The target is an aminoglycoside phosphotransferase family protein from Rhizobium, or possibly one domain of it.

Target sequence: MESEFPLSGGRVSKGVVRVGDTVRRPPTFNSPFVHKLLQHLTALNFDAAPRSNGCDEFGRDVFSYIGGEVPGDLSWHSDDVLIDAARLIRRYHDMTEGLVASAAARGLGLEVVCHNDLSPCNFVFRLGRPMAIIDFDSASPGPRLHDLGYAAWTWLDLGDDDIELIYSCVG

Starting minibinder sequence: MSKKERREEKLQRAEKMLAEIIGEKGAKEMVDALREMFPPIDEEDWDRAEEVIDKHIPKYSGIVRPVRKYAKRVRAR

Modelled complex:
């Protein structure tokens, strides 16, 4: 059995470990959908998200590890970084449209697969720039605007004047 | 800089970020919705924000709930 290492920084999460080039996560009721989502993104050559590698012998979800830095709190970001994050979110959303293209989905207002937790702590940074999105456990079909309100609130730390929002990235 | 000025600076930066995804008009509308959520302290403040958005910019009715949930989770810690 390969050595298991804890994750660090913004990646710390209960029960989640690194094994070589993979991340092992406790499964959820949403795991089948997450695996389908990640497989869909891989098929479209969207390389800014983990790949699904199924389950391990202990029943944990296996996703590829994406190297880089993940913020542990809601820190200040330059305008260039904010624009990069926005463009990555848009690319991700656009790539998911095919998963929600049915007439029933349109009748319900479902446009994309929302990540539902697009805070800075779910982005992998390289050379100070956001390059990938991780942690799709909460993903579900929905309107683009649901992800965007949450992203703006957390990336700009809009609640700072009332409360300390840094705890949200620490998990 | 005052709290109000700092808040408006953040909202201007949010507008720039959002314009990359939903265009300049959509970004301005969404920032107007986000401004109505500033700074809610209690459930009445959140209820008021929902009512204003529902009445005047109903396209954005769905953004309040996720942010409200997030804010409550942070406060509970």
């Amino acid at each position: 059995m390969e050595s298991e290492f804890p994750l660090s920084g913004g990646r710390v999460s209960k029960g989640v470990v690194r094994v070589g080039d993979t991340v092992r996560r406790p499964p959820t009721f949403n795991s089948p959908f997450v695996h389908k989502l990640l497989q869909h993104l891989t098929a479209l050559n969207f390389d800014a998200a983990p790949r699904s590698n199924g389950c391990d012998e202990f029943g944990r979800d296996v996703f590829s590890y994406i190297g880089g830095e993940v913020p542990g709190d809601l820190s200040w970001h330059s305008d260039d970084v904010l624009i990069d994050a926005a463009r990555l979110i848009r690319r991700y959303h656009d790539m998911t449209e095919g998963l929600v293209a049915s007439a029933a989905a349109r009748g319900l207002g479902l446009e994309v697969v929302c990540h539902n937790d697009l805070s800075p702590c779910n982005f992998v940074f390289r050379l100070g720039r956001p390059m990938a999105i991780i942690d799709f456990d909460s993903a579900s079909p929905g309107p683009r605007l649901h992800d965007l309100g949450y992203a703006a609130w957390t990336w700009l730390d809009l609640g700072d004047d009332d409360i300390e929002l840094i705890y949200s990235c620490v998990g | 800089m005052s709290k109000k000025e700092r808040r408006e600076e953040k909202l201007q930066r949010a507008e720039k970020m959002l314009a990359e995804i939903i265009g300049e008009k959509g970004a301005k509308e969404m920032v107007d919705a986000l401004r109505e959520m500033f700074p809610p302290i209690d459930e009445e403040d959140w209820d008021r924000a929902e009512e204003v958005i529902d009445k005047h910019i109903p396209k954005y009715s769905g953004i309040v709930r996720p942010v409200r949930k997030y804010a409550k989770r942070v406060r509970a810690r």

Every structure and outcome here is a computer prediction, with nothing measured in the lab.

The first round makes p.Ile63Ala in the binder's fourth helix, where isoleucine rests against the target's Leu145. Predicted affinity falls sharply, so the starting design remains the baseline. Alanine only grazes target residues Leu145, His146 and Gly149, and is probably too small to fill this hydrophobic patch.

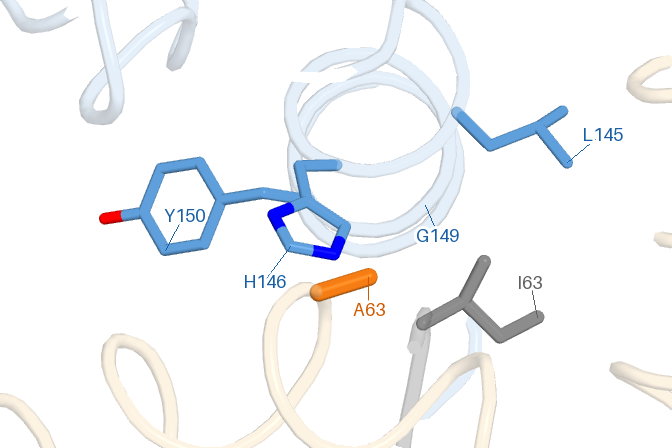
The p.Ile63Ala edit near target Leu145, His146, Gly149 and Tyr150, with the old side chain gray, the new one orange and target residues blue. Only one of the repeated predictions is pictured each time, with dashes for its possible hydrogen bonds; the discussion ignores those that don't recur across predictions.

Round two, p.Pro66Gln, replaces a proline in the same helix that just brushes the target's Tyr150. The edit is predicted to diminish binding greatly. Glutamine hydrogen-bonds to target Asn116 and meets His146, but binder Gly62 loses its backbone hydrogen bond to His146. Proline's compact, rigid ring may position this helix better.

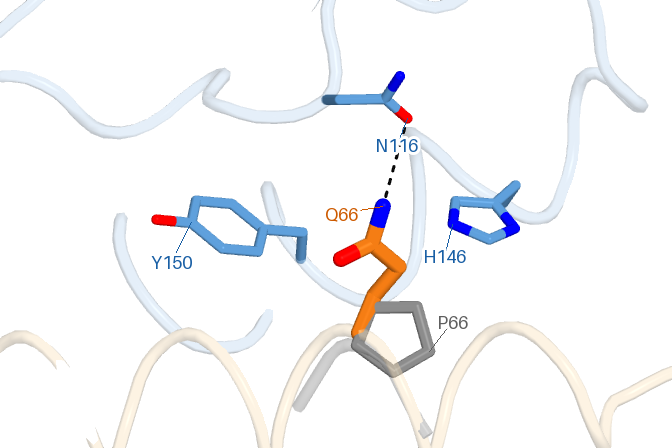
The p.Pro66Gln edit with target Asn116, His146 and Tyr150.

Round three brings p.Ala14Leu to the binder's first helix, where alanine sits against target Leu156. The variant is expected to be a much weaker binder. It has no reliable docked position, perhaps because leucine overcrowds a close-fitting spot.

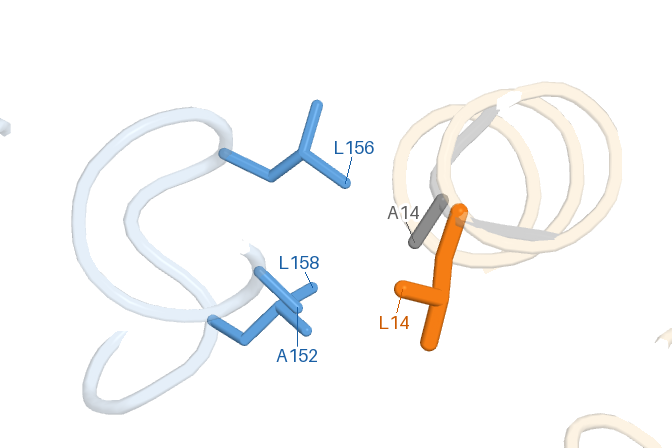
The p.Ala14Leu edit with target Ala152, Leu156 and Leu158.

In round four, p.Ala14Trp puts an aromatic side chain at that same contact with target Leu156. A large predicted loss follows, again with uncertain docking. Both replacements are hydrophobic, which suggests that size is the obstacle.

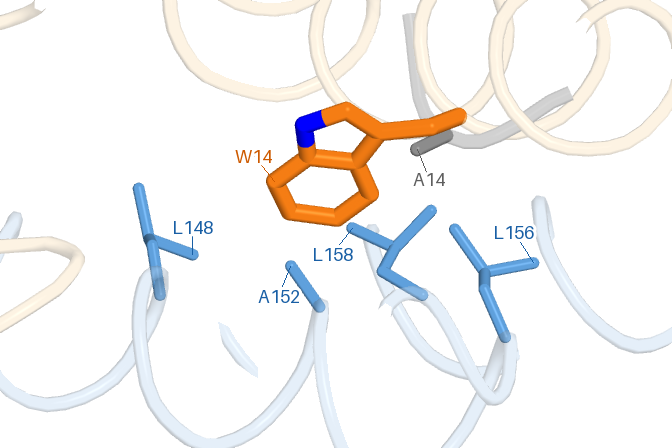
The p.Ala14Trp edit with target Leu148, Ala152, Leu156 and Leu158.

Round five tries p.Met37Leu in the second helix, where methionine leans on the target's Trp153. This is predicted to boost binding greatly, and the variant becomes the baseline. Leucine itself makes no consistent target contact, but the binder shifts. Its Lys10 reaches target Leu156, its Ile22 meets Leu145, and its Ser61 hydrogen-bonds to His146, while Ile63 leaves Leu145 and other hydrophobic contacts lapse. The benefit is probably indirect, with the shorter, branched side chain letting the helices settle differently.

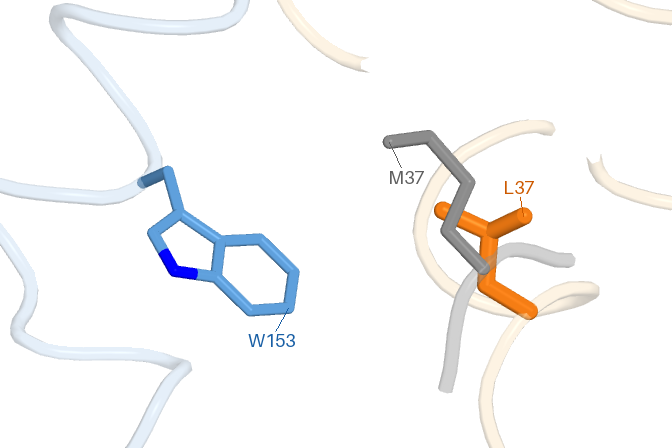
The p.Met37Leu edit with target Trp153.

Round six applies p.Pro66Gln to this baseline, in which the proline lies against target Tyr150 and Trp153. Predicted affinity drops steeply. Glutamine only skims target Asn116 and His146, and the binder moves, breaking its Ser61 hydrogen bond. A flexible polar side chain seems a poor substitute for a ring nestled against aromatics.

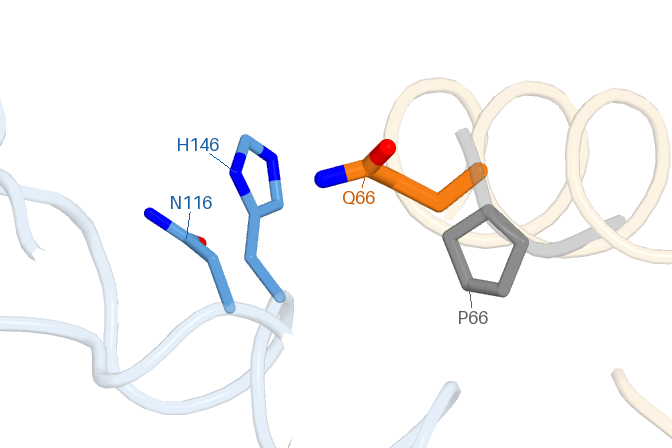
The p.Pro66Gln edit with target Asn116 and His146, the old binder laid onto the new pose.

With p.Pro66Leu, round seven puts a larger nonpolar residue at proline's contact with target Tyr150 and Trp153. The result is a large predicted loss, and the binder cannot be placed with confidence. Taken with glutamine, this suggests that proline's shape or backbone constraint matters beyond simple hydrophobicity.

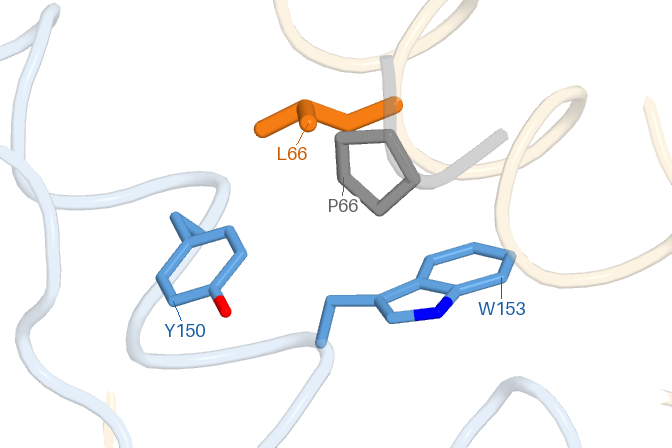
The p.Pro66Leu variant laid onto the earlier design's pose, with target Tyr150 and Trp153.

Round eight is p.Arg13Tyr, in the first helix. The arginine lies along target Trp76 and Leu82, hydrogen-bonds to the His77 backbone and forms a salt bridge with Asp79. A far weaker binder is expected, and no dependable complex emerges. Tyrosine's rigid, neutral ring presumably cannot match a flexible chain with a positive tip.

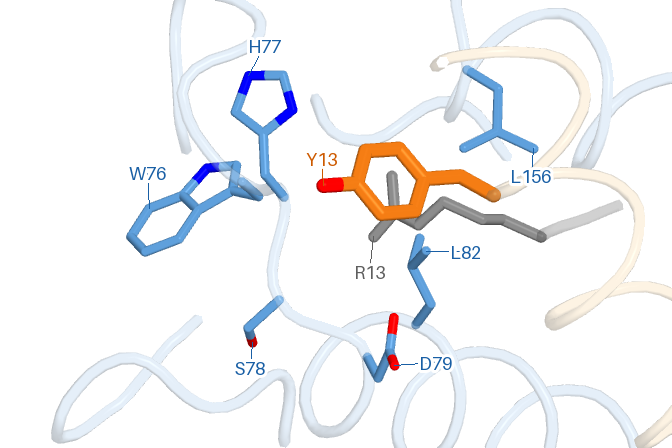
The p.Arg13Tyr edit with target Trp76, His77, Asp79, Leu82 and Leu156.

Round nine, p.Leu11Phe, changes a first-helix leucine that touches target Leu158. Binding is predicted to diminish markedly. Phenylalanine keeps that contact, but the binder shifts, and the contacts its Lys10, Ile22 and Ser61 gained in round five disappear. The bulkier ring may push it out of that arrangement.

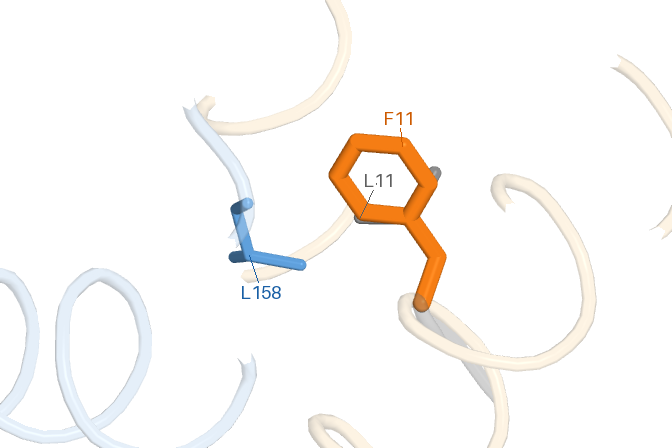
The p.Leu11Phe edit with target Leu158.

In round ten, p.Lys10Tyr replaces a first-helix lysine that runs along target Leu156 and Leu158, hydrogen-bonds to the Asp157 backbone and pairs with Asp160. Predicted affinity falls a long way, and the docking becomes unreliable. Tyrosine offers nonpolar surface but no positive charge, which this acidic loop probably needs.

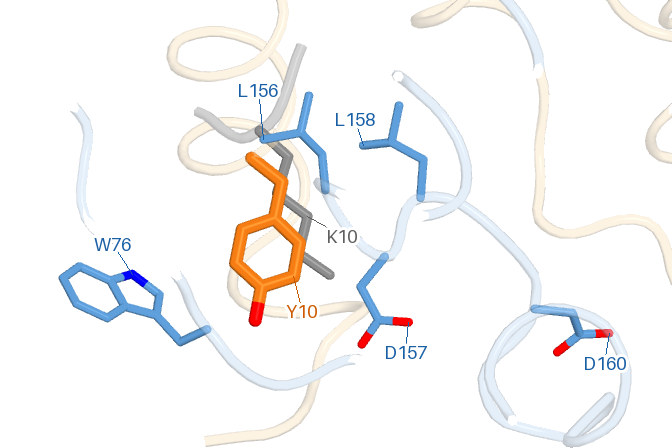
The p.Lys10Tyr edit with target Leu156, Asp157, Leu158 and Asp160.

Round eleven makes p.Lys16Arg, at a first-helix lysine salt-bridged to target Asp79. The variant is expected to be a much weaker binder. Arginine keeps the bridge, yet the binder moves: its Lys10 leaves target Leu156, its Pro66 leaves Trp153, and its Ser61 hydrogen bond breaks, though other contacts form. The local contacts do not explain why so mild an edit does this.

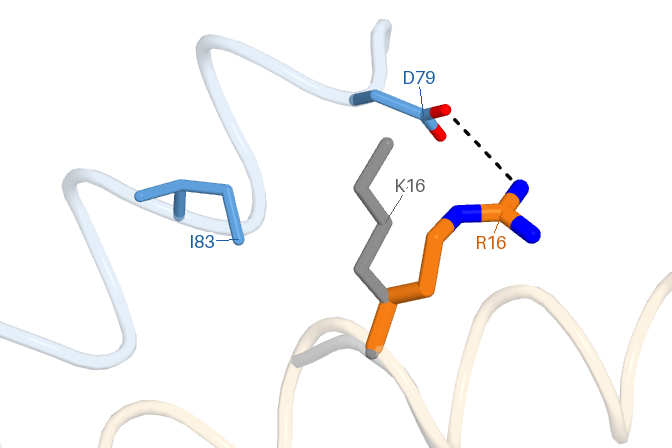
The p.Lys16Arg edit with target Asp79 and Ile83.

Round twelve, p.Lys10Ile, returns to the lysine that spans the target from Leu156 to Asp160. The predicted loss is large, with no trustworthy placement of the binder. Like tyrosine, isoleucine cannot form the salt bridge, so the site appears to need lysine's charge and reach.

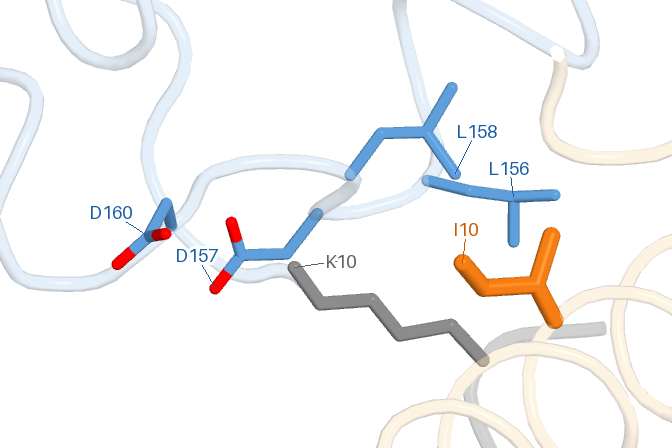
The p.Lys10Ile edit with target Leu156, Asp157, Leu158 and Asp160.

Round thirteen introduces p.Arg13Lys, at the arginine that engages target Trp76, His77, Asp79 and Leu82. Predicted affinity rises, and the new baseline carries p.Met37Leu/p.Arg13Lys. Lysine keeps all those interactions and also touches target Leu156. Elsewhere, binder Arg6 pairs with target Asp160 and binder Phe38 regains Leu158, though binder Ile22 leaves Leu148. Unlike tyrosine, lysine preserves charge and flexibility, and its slimmer tip may fit more snugly than arginine's.

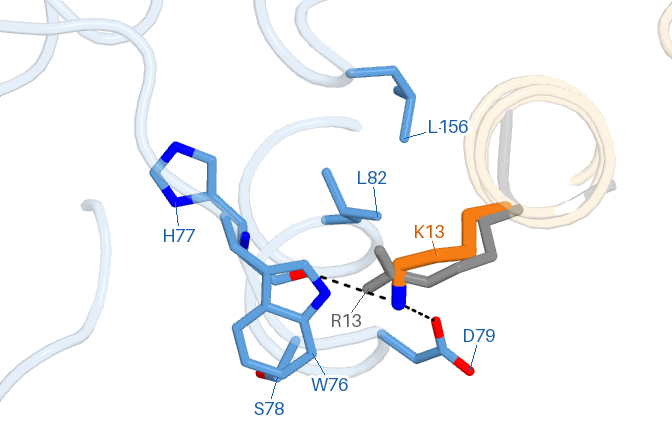
The p.Arg13Lys edit with target Trp76, His77, Asp79, Leu82 and Leu156.

In round fourteen, p.Val67Ile adds one carbon to a fourth-helix valine that abuts target Trp153. The edit is predicted to diminish binding substantially. Isoleucine touches both Trp153 and Gly149 on the target, but the binder shifts. Its Lys13 loses the hydrogen bond to target His77, and its Ile22 and Lys59 leave Leu145. The extra bulk probably wedges an already close fit.

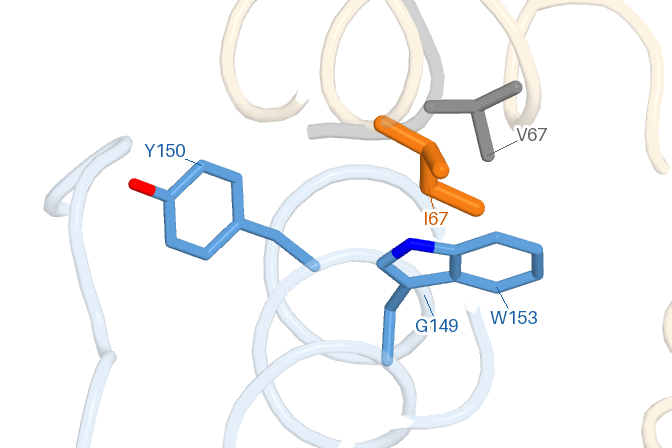
The p.Val67Ile edit with target Gly149, Tyr150 and Trp153, the old binder laid onto the new pose.

Round fifteen, p.Arg6Asp, reverses the charge of a first-helix residue paired with target Asp160. Predicted affinity falls heavily. Aspartate finds no lasting partner, and as the binder moves, its Lys10 also loses target Asp160 and Leu156. Repulsion from the acidic loop is a likely cause.

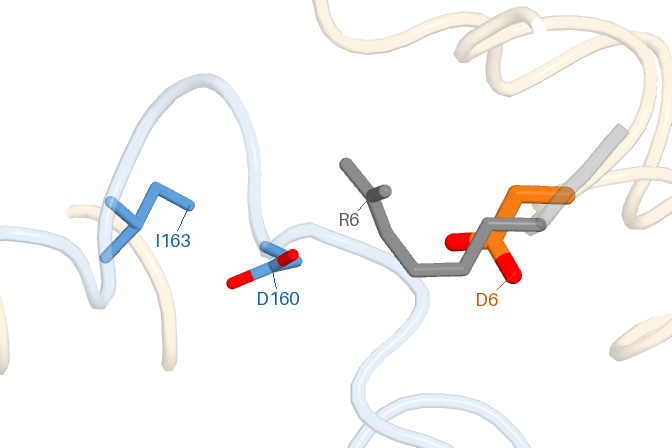
The p.Arg6Asp edit with target Asp160 and Ile163.

Round sixteen tests p.Lys69Arg, at a fourth-helix lysine with no persistent target contact. It brings a large predicted loss and leaves the docking uncertain. The contacts offer no explanation.

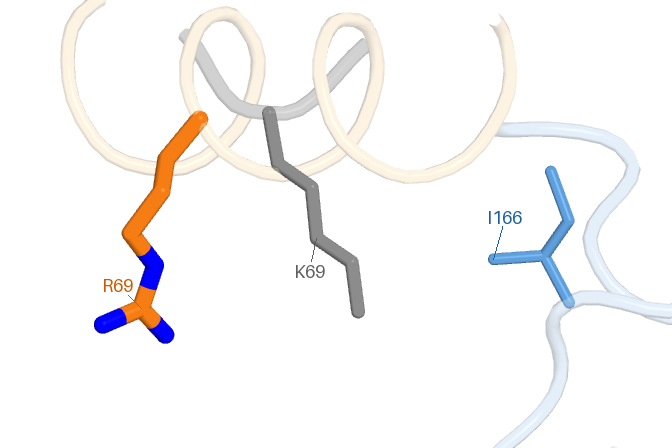
The p.Lys69Arg variant laid onto the earlier design's pose, with target Ile166.

The best design overall carries p.Met37Leu/p.Arg13Lys. It has a confidently modelled interface and is expected to be a much stronger binder than the starting design.

Final sequence: MSKKERREEKLQKAEKMLAEIIGEKGAKEMVDALRELFPPIDEEDWDRAEEVIDKHIPKYSGIVRPVRKYAKRVRAR

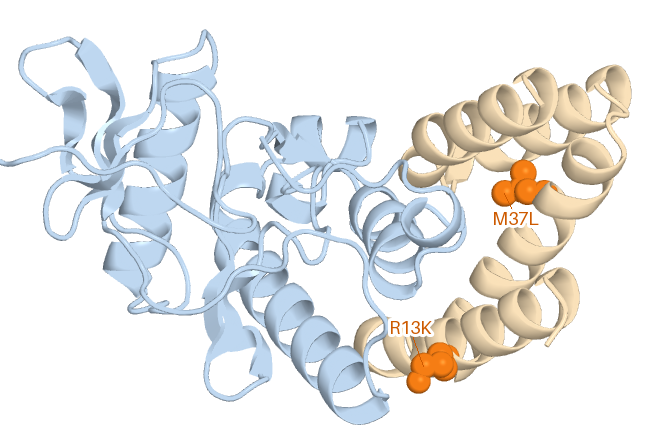
The final complex, with the target pale blue, the binder pale orange and side chains that differ from the start as orange spheres.

For this target, the predictions favor positive side chains facing its acidic residues: binder Arg6 and Lys10 at Asp160, and binder Lys13 and Lys16 at Asp79. Lysine is preferred over arginine at positions 13 and 16.

They also favor closely sized nonpolar residues. Binder Leu11 meets target Leu158, a small Ala14 meets Leu156, and Pro66 and Val67 fit against Trp153. Binder position 63 prefers isoleucine to alanine, at least in the starting design, and position 37 prefers leucine to methionine, apparently indirectly.

Other modelled contacts go untested by edits. Binder Met17, Leu18, Ile21, Ile22, Met30, Phe38 and Tyr70 extend the hydrophobic surface, binder Glu20 and Arg73 pair with target Arg87 and Asp161 respectively, and binder Ser61 and Gly62 hydrogen-bond to target His146.

The predictions argue against extra bulk at binder positions 11, 14 and 67, replacing Pro66, and giving up positive charge at 6, 10 or 13. Even swapping lysine for arginine at position 69, which has no steady hold on the target, carries a large predicted cost.